The starting design is a 68-residue minibinder, with three strands and a helix, set against a substrate binding domain-containing protein from Roseobacteraceae. All structures here are computed, and every effect on binding is a prediction drawn from them rather than a measurement.

Target: MRGRITNPDLRLTLSMDDRVVDMVEGGFDVSIRIRAAMPDSALVARKIGTMRQRIFASPAYLEDAGMPQSPEDIAGHKIVGFLLADHLTSWTLTGPSGAKTIPLDPPLRVGNSLVLRDLLIAGQGIGTLPDFVSNPAEAQGDLVRVLPDWELPAPEIFAVTASRLGMDAKVTAFLDHLRAALRP

Starting design: MDDFDEDYEIEIYYDDEDGTIVVEIKKKGKTVLSLSLDENISSESLAKIIVALITAIEYKNYNFKFRS

Computed backbone of the complex, before any changes:
Amino acid sequence: MRGRITNPDLRLTLSMDDRVVDMVEGGFDVSIRIRAAMPDSALVARKIGTMRQRIFASPAYLEDAGMPQSPEDIAGHKIVGFLLADHLTSWTLTGPSGAKTIPLDPPLRVGNSLVLRDLLIAGQGIGTLPDFVSNPAEAQGDLVRVLPDWELPAPEIFAVTASRLGMDAKVTAFLDHLRAALRP
Amino acid sequence: MDDFDEDYEIEIYYDDEDGTIVVEIKKKGKTVLSLSLDENISSESLAKIIVALITAIEYKNYNFKFRS
């Protein structure tokens, strides 16, 4: 298998076909979409997971830098961010005193949550992880929740197919594996 | 620019001519990344690749959350 998600070894293919922009129908067997909700359509959409983000750091990092007690304390910490966030990254947190937006300018950015998790475990700072990535590390004590009374947005993950009755065994097995991997 | 609502999709299809499974990441219907995978990849390995892509997309619009 070639390439990594953000690795320059990944091939980039540009589509010359305008039919790719048709949101109701396309030339796909499965479409994975991350949305707050799915509109009704001729396509079959099934929820397969939730992007429930939480804030983490390692115990060693927190012992040295201190545990943030409020969203405002984040400004004094090292932040590990995501590469695909080309704009000013911010967290909008909702908690006991309402909503707060914390602008971030992370000096370290990585291409996916799996790498981000490993950097947090290594004590490189504070960052966000979806629960299906963080739960094993939290259970082992490698990561600790930061600001646990504050919540980030949690969009849903959908699998979209043309017909539920038309799915073959390979697609079904793939979706079963995917759903299991997205479980918290 | 106050509104950075970005709709990402991951589309997966079989390309009969090349004997590959194509995985495309689309932003508002336009392909921004394409991967060609060996058609013999297992369903389990494909799912792992899709999980990795999901974790890389990172939804940027955090301004509509609720608590109870």

The binder's first strand pairs with the edge of a target sheet, making backbone hydrogen bonds from I10 and I12 to target I32, V30 and D29. Its helix lies against target F174, H177 and L178, then runs on toward target S113 and F82. Each mutant carries substitutions in the binder and is compared with the current lead, initially this design.

The first mutant combines I12→N, G29→M, T55→Q and F66→T. I12 touches target V30 and F174, T55 meets target S113 and F132, and the other two have no steady contact. Predicted affinity falls. The mutant cannot be placed reliably on the target, so the cause is uncertain, though a polar asparagine probably suits the greasy site at 12 poorly.

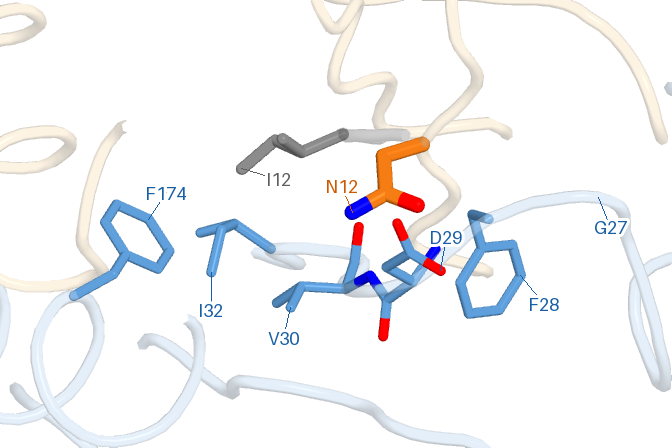
I12→N laid onto the earlier pose near target V30, I32 and F174, with the old side chain gray, the new one orange and target residues blue. Throughout, dashed lines are the polar contacts of just the one model drawn; the discussion ignores those that don't recur across predictions.

E58→Q and K60→Y alter a glutamate resting on target F82 and a lysine grazing target H87. The pair is predicted to be neutral. In a shifted pose, Q58 adds contact with target M51 and hydrogen bonds to target Q53 and S113, while Y60 skims target L84. The new bonds may only repay the cost of taking polar groups out of water.

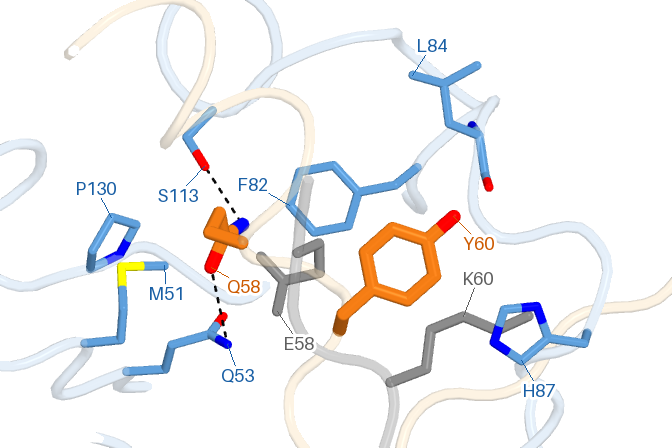
E58→Q and K60→Y with target M51, Q53, F82, L84 and S113.

Next come L37→F, E44→L, I49→L and I50→T. E44 lies against target H177 and I50 against target F174 and L178, while L37 and I49 lack regular contacts. This is a poorer predicted binder. No dependable pose emerges, but threonine at 50 would bring a hydroxyl into a hydrophobic patch, which is one plausible cause.

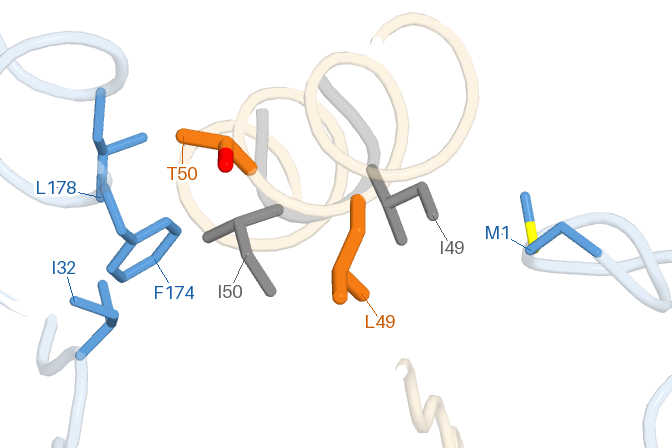
I50→T and I49→L laid onto the earlier pose, with target I32, F174 and L178.

In the mutant with I10→E, L35→V, I49→P and E58→D, the old interface residues are I10, against target I32, and E58, against target F82. The set is predicted to be deleterious. Its placement is uncertain too. A charge beside target I32 and a proline within the binder's helix are both reasonable suspects.

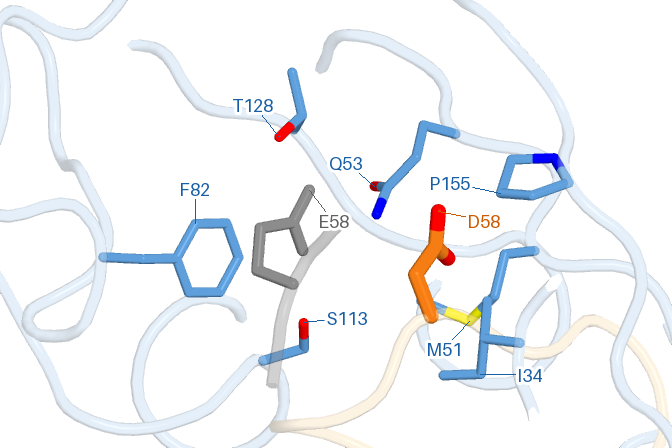
E58→D laid onto the earlier pose, near target M51, Q53, F82 and P155.

E11→L replaces a residue touching target F28 and S31, and A52→N one that brushes target N112. Predicted affinity holds about steady. L11 keeps the same neighbors, and N52 makes only glancing contacts. As the pose moves, binder E9 gains a hydrogen bond to target S31 but loses its salt bridge to target R35, so gains and losses may cancel.

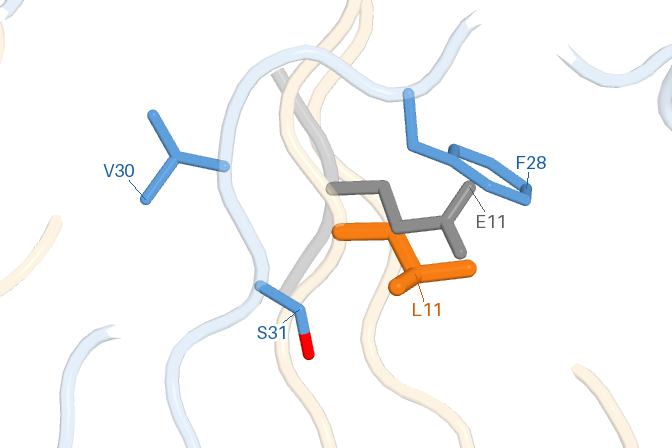
E11→L beside target F28, V30 and S31.

Another mutant carries G29→T, L46→I, I50→V and T55→Y. G29 has no steady partner, L46 and I50 share target F174, and T55 hydrogen-bonds to target S113. There is little change in predicted affinity. I46 and V50 retain their positions' contacts, suggesting that similar aliphatic side chains serve there. In the shifted pose, Y55 trades the bonds to target S113 for a place against target M51 and F132.

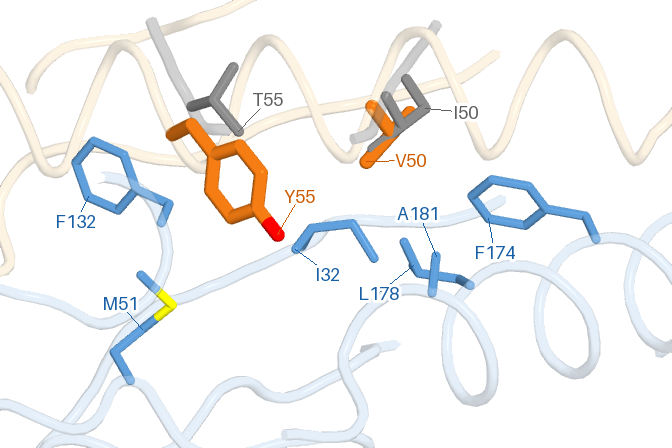
T55→Y and I50→V with target M51, F132, F174 and L178, the old binder laid onto the new pose.

S43→P, E44→K, V51→L and E58→V all lie along the helix. S43 hydrogen-bonds to the backbone of target K170, E44 meets target H177, V51 hardly reaches target F132, L178, A181 and L182, and E58 touches target F82. Predicted affinity rises sharply, and this mutant becomes the current lead. The pose shifts, and L51 now sits firmly among those four hydrophobic residues. P43 lies against target K170, A173 and F174, K44 stays by target H177, and V58 meets target M51 and P155. Fuller nonpolar contact is the likely reason, and proline suits the start of a helix, but no substitution can be credited alone.

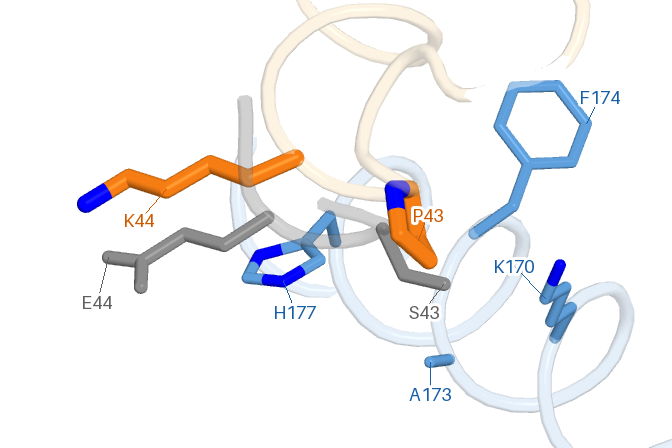
S43→P and E44→K with target K170, A173, F174 and H177.

That lead receives Y8→F, E11→K, A52→E and N63→F. Y8 makes backbone bonds with target I34 and R35, E11 touches target F28, A52 has no lasting contact, and N63 grazes target A85. The result is a better predicted binder, and all four are carried forward. The pose moves again, with E52 hydrogen-bonding to the side chain and backbone of target S113, a polar anchor that may explain the gain. F8 keeps the pairing with target I34, K11 only skims target V30, and F63 has no steady partner.

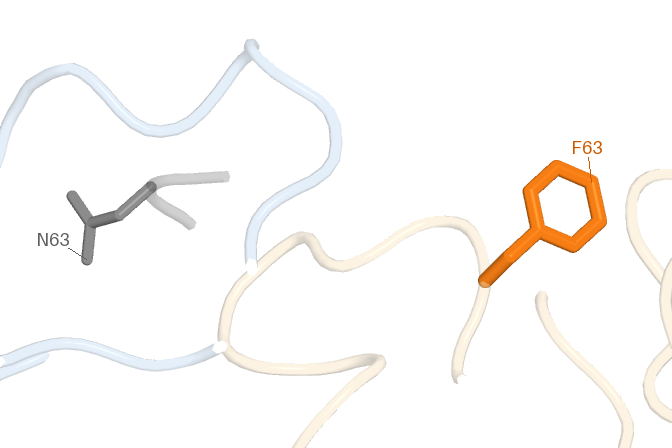
N63→F, with the old binder laid onto the new pose and no target residue close enough to draw.

T55→A and F64→Q change a threonine now lying against target M51, F82 and P130, and a phenylalanine with no regular contact. The pair is predicted to be beneficial and gives the new current lead. A55 stays against target M51, and its backbone bonds to target Q53. Q64 touches target S90, and both it and binder F63 make backbone hydrogen bonds with target T92. Binder Y59 also bonds to the backbone of target F82. The smaller residue may let the helix settle while the tail attaches to another target strand, though the two effects are not separated.

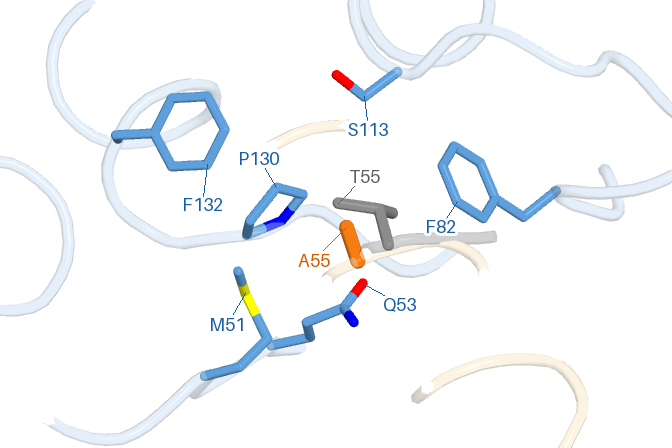
T55→A among target M51, Q53, F82 and P130.

K44→R and L51→I swap close relatives, at target H177 and in the pocket of target F132, L178, A181 and L182 respectively. Predicted affinity falls steeply. Both keep their neighbors and I51 adds target M51, but the pose shifts, and binder Y59 and Y62 lose their hydrogen bonds to target F82 and I34. Isoleucine branches nearer the backbone than leucine and may seat the helix differently, although the arginine could also contribute.

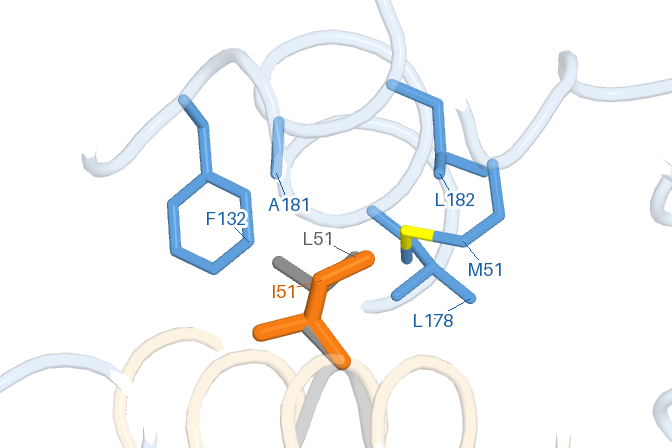
L51→I with target M51, F132, L178, A181 and L182.

With I12→V and K48→M, the old isoleucine pairs with target V30 and touches target F174, while the lysine has no steady contact. The predicted effect is neutral, and the lead stands. V12 keeps the backbone pairing but touches target F28 instead of F174, and M48 reaches target F132. A small loss and a small gain may balance.

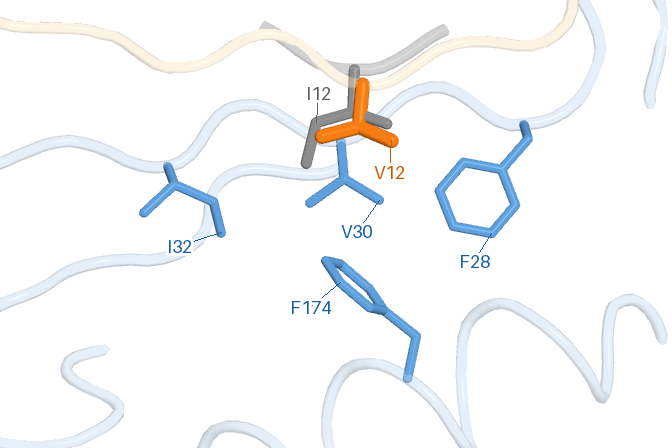
I12→V near target F28, V30, I32 and F174.

I12→F and I50→M replace two isoleucines that both contact target F174, with I50 also meeting target L178. This is a much poorer predicted binder. F12 adds backbone pairing with target D29 and M50 reaches target I32, yet binder Y59 loses its bond to target F82. Larger or longer side chains may crowd the space around target F174 despite touching more residues.

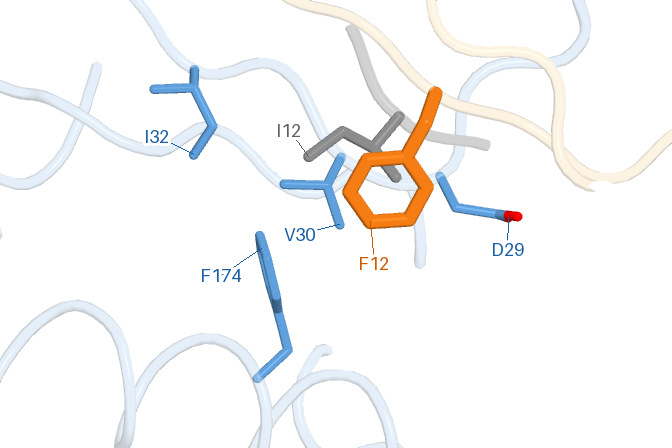
I12→F beside target D29, V30, I32 and F174.

E9→I, I10→G, P43→A and F63→L are spread across the interface. E9 forms a salt bridge with target R33 and a hydrogen bond with S31, I10 pairs with target I32, and P43 touches target K170, A173 and F174. In the current lead, F63 nestles among target Q53, W91, T128 and L152. The combination is predicted to be strongly deleterious. I9 makes neither polar bond, A43 no longer reaches target K170, and L63 loses target W91 and T128. G10 still pairs, though glycine tends to weaken a strand. Several of these losses probably add up.

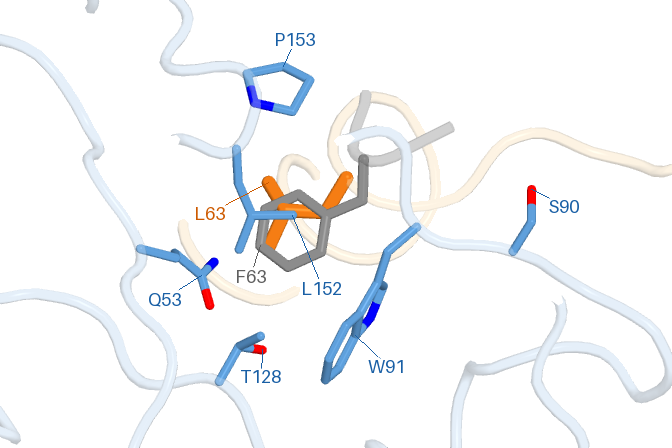
F63→L with target Q53, W91, T128 and L152.

The mutant with E9→L, E24→S, A47→V and L51→M again changes the partner of target R33 and the residue in the target F132 pocket. A47 faces target F174, H177 and L178, and E24 has no steady contact. Again there is a large fall in predicted affinity. L9 loses the salt bridge and hydrogen bond, although binder D7 now pairs with target R33. V47 and M51 keep their neighbors, so contacts explain only so much. Valine may be too bulky where the helices meet, and methionine may fit less snugly than leucine.

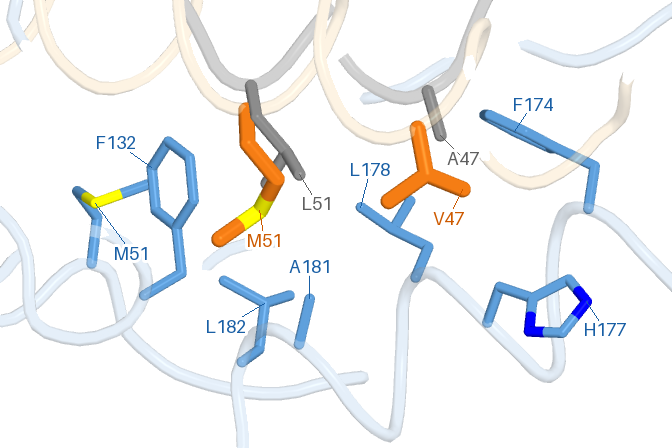
L51→M and A47→V with target F132, F174, H177, L178, A181 and L182.

L46→K and K60→H replace a leucine against target F174 and a lysine that touches target L83 and forms a salt bridge with target D86. The mutant is a poorer predicted binder. K46 brings a charge to the same aromatic ring, H60 moves to target F82 and L84 without the salt bridge, and binder Y59 loses its hydrogen bond. Either substitution could account for the decline.

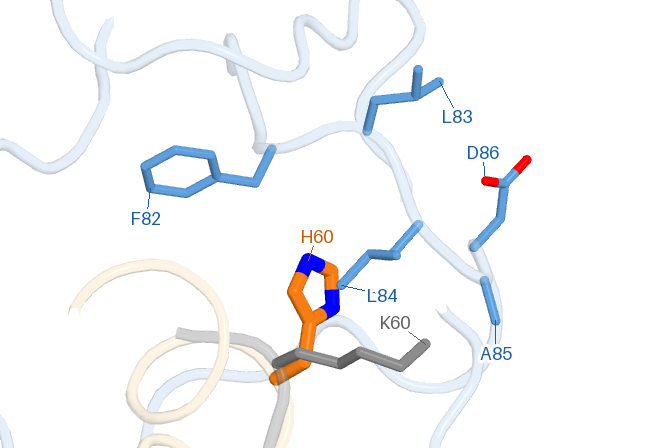
K60→H beside target F82, L83, L84 and D86.

L35→I changes a residue with no regular target contact, and I50→F one that touches target F174 and L178. Predicted affinity falls a long way. In a shifted pose, I35 meets target L12, while F50 gains target I32 but loses L178. The ring may be too big for this site, consistent with valine appearing in a neutral mutant and methionine in a much poorer one.

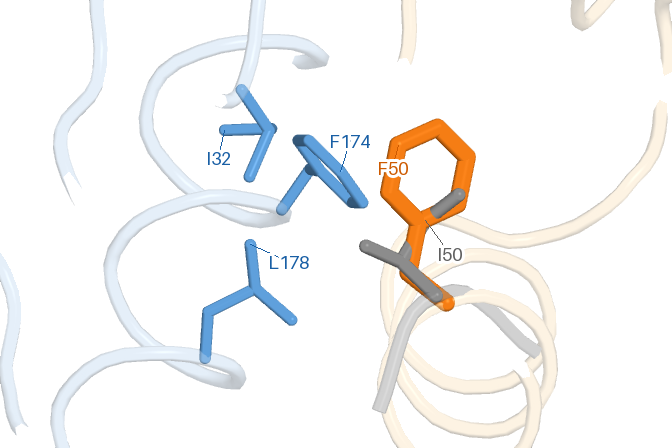
I50→F among target I32, F174 and L178.

The best design overall is the lead carrying S43→P, E44→K, V51→L, E58→V, Y8→F, E11→K, A52→E, N63→F, T55→A and F64→Q. It is a far better predicted binder than the starting design, and its interface is modeled with confidence.

Final design: MDDFDEDFEIKIYYDDEDGTIVVEIKKKGKTVLSLSLDENISPKSLAKIILELIAAIVYKNYFQKFRS

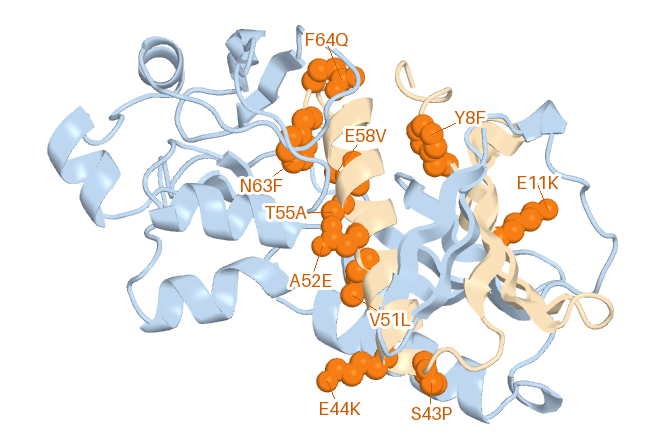
The whole final complex, with the target pale blue, the binder pale orange and side chains that differ from the start as orange spheres.

For this target, the predictions favor a strand that pairs through binder positions 8, 10 and 12 with target I34, I32 and V30, with glutamate at 9 facing target R33. Beside it, they favor a helix with a closely fitted nonpolar face: proline at 43, alanine at 47 and medium aliphatic residues at 46 and 50 around target F174 and L178, and leucine at 51 in the pocket by target F132. Small side chains at 55 and 58 sit against target M51. Farther out, the favored arrangement has binder E52 at target S113, Y59 at F82, K60 at D86, and a tail that bonds to target T92 with the ring of F63 against W91.

The predictions disfavor polar or charged residues at 10, 12, 46 and 50, extra bulk at 12, 47 and 50, replacements for leucine at 51, proline in mid-helix, and loss of the salt bridges at 9 and 60. Since every mutant combines substitutions, these preferences are inferences rather than isolated effects.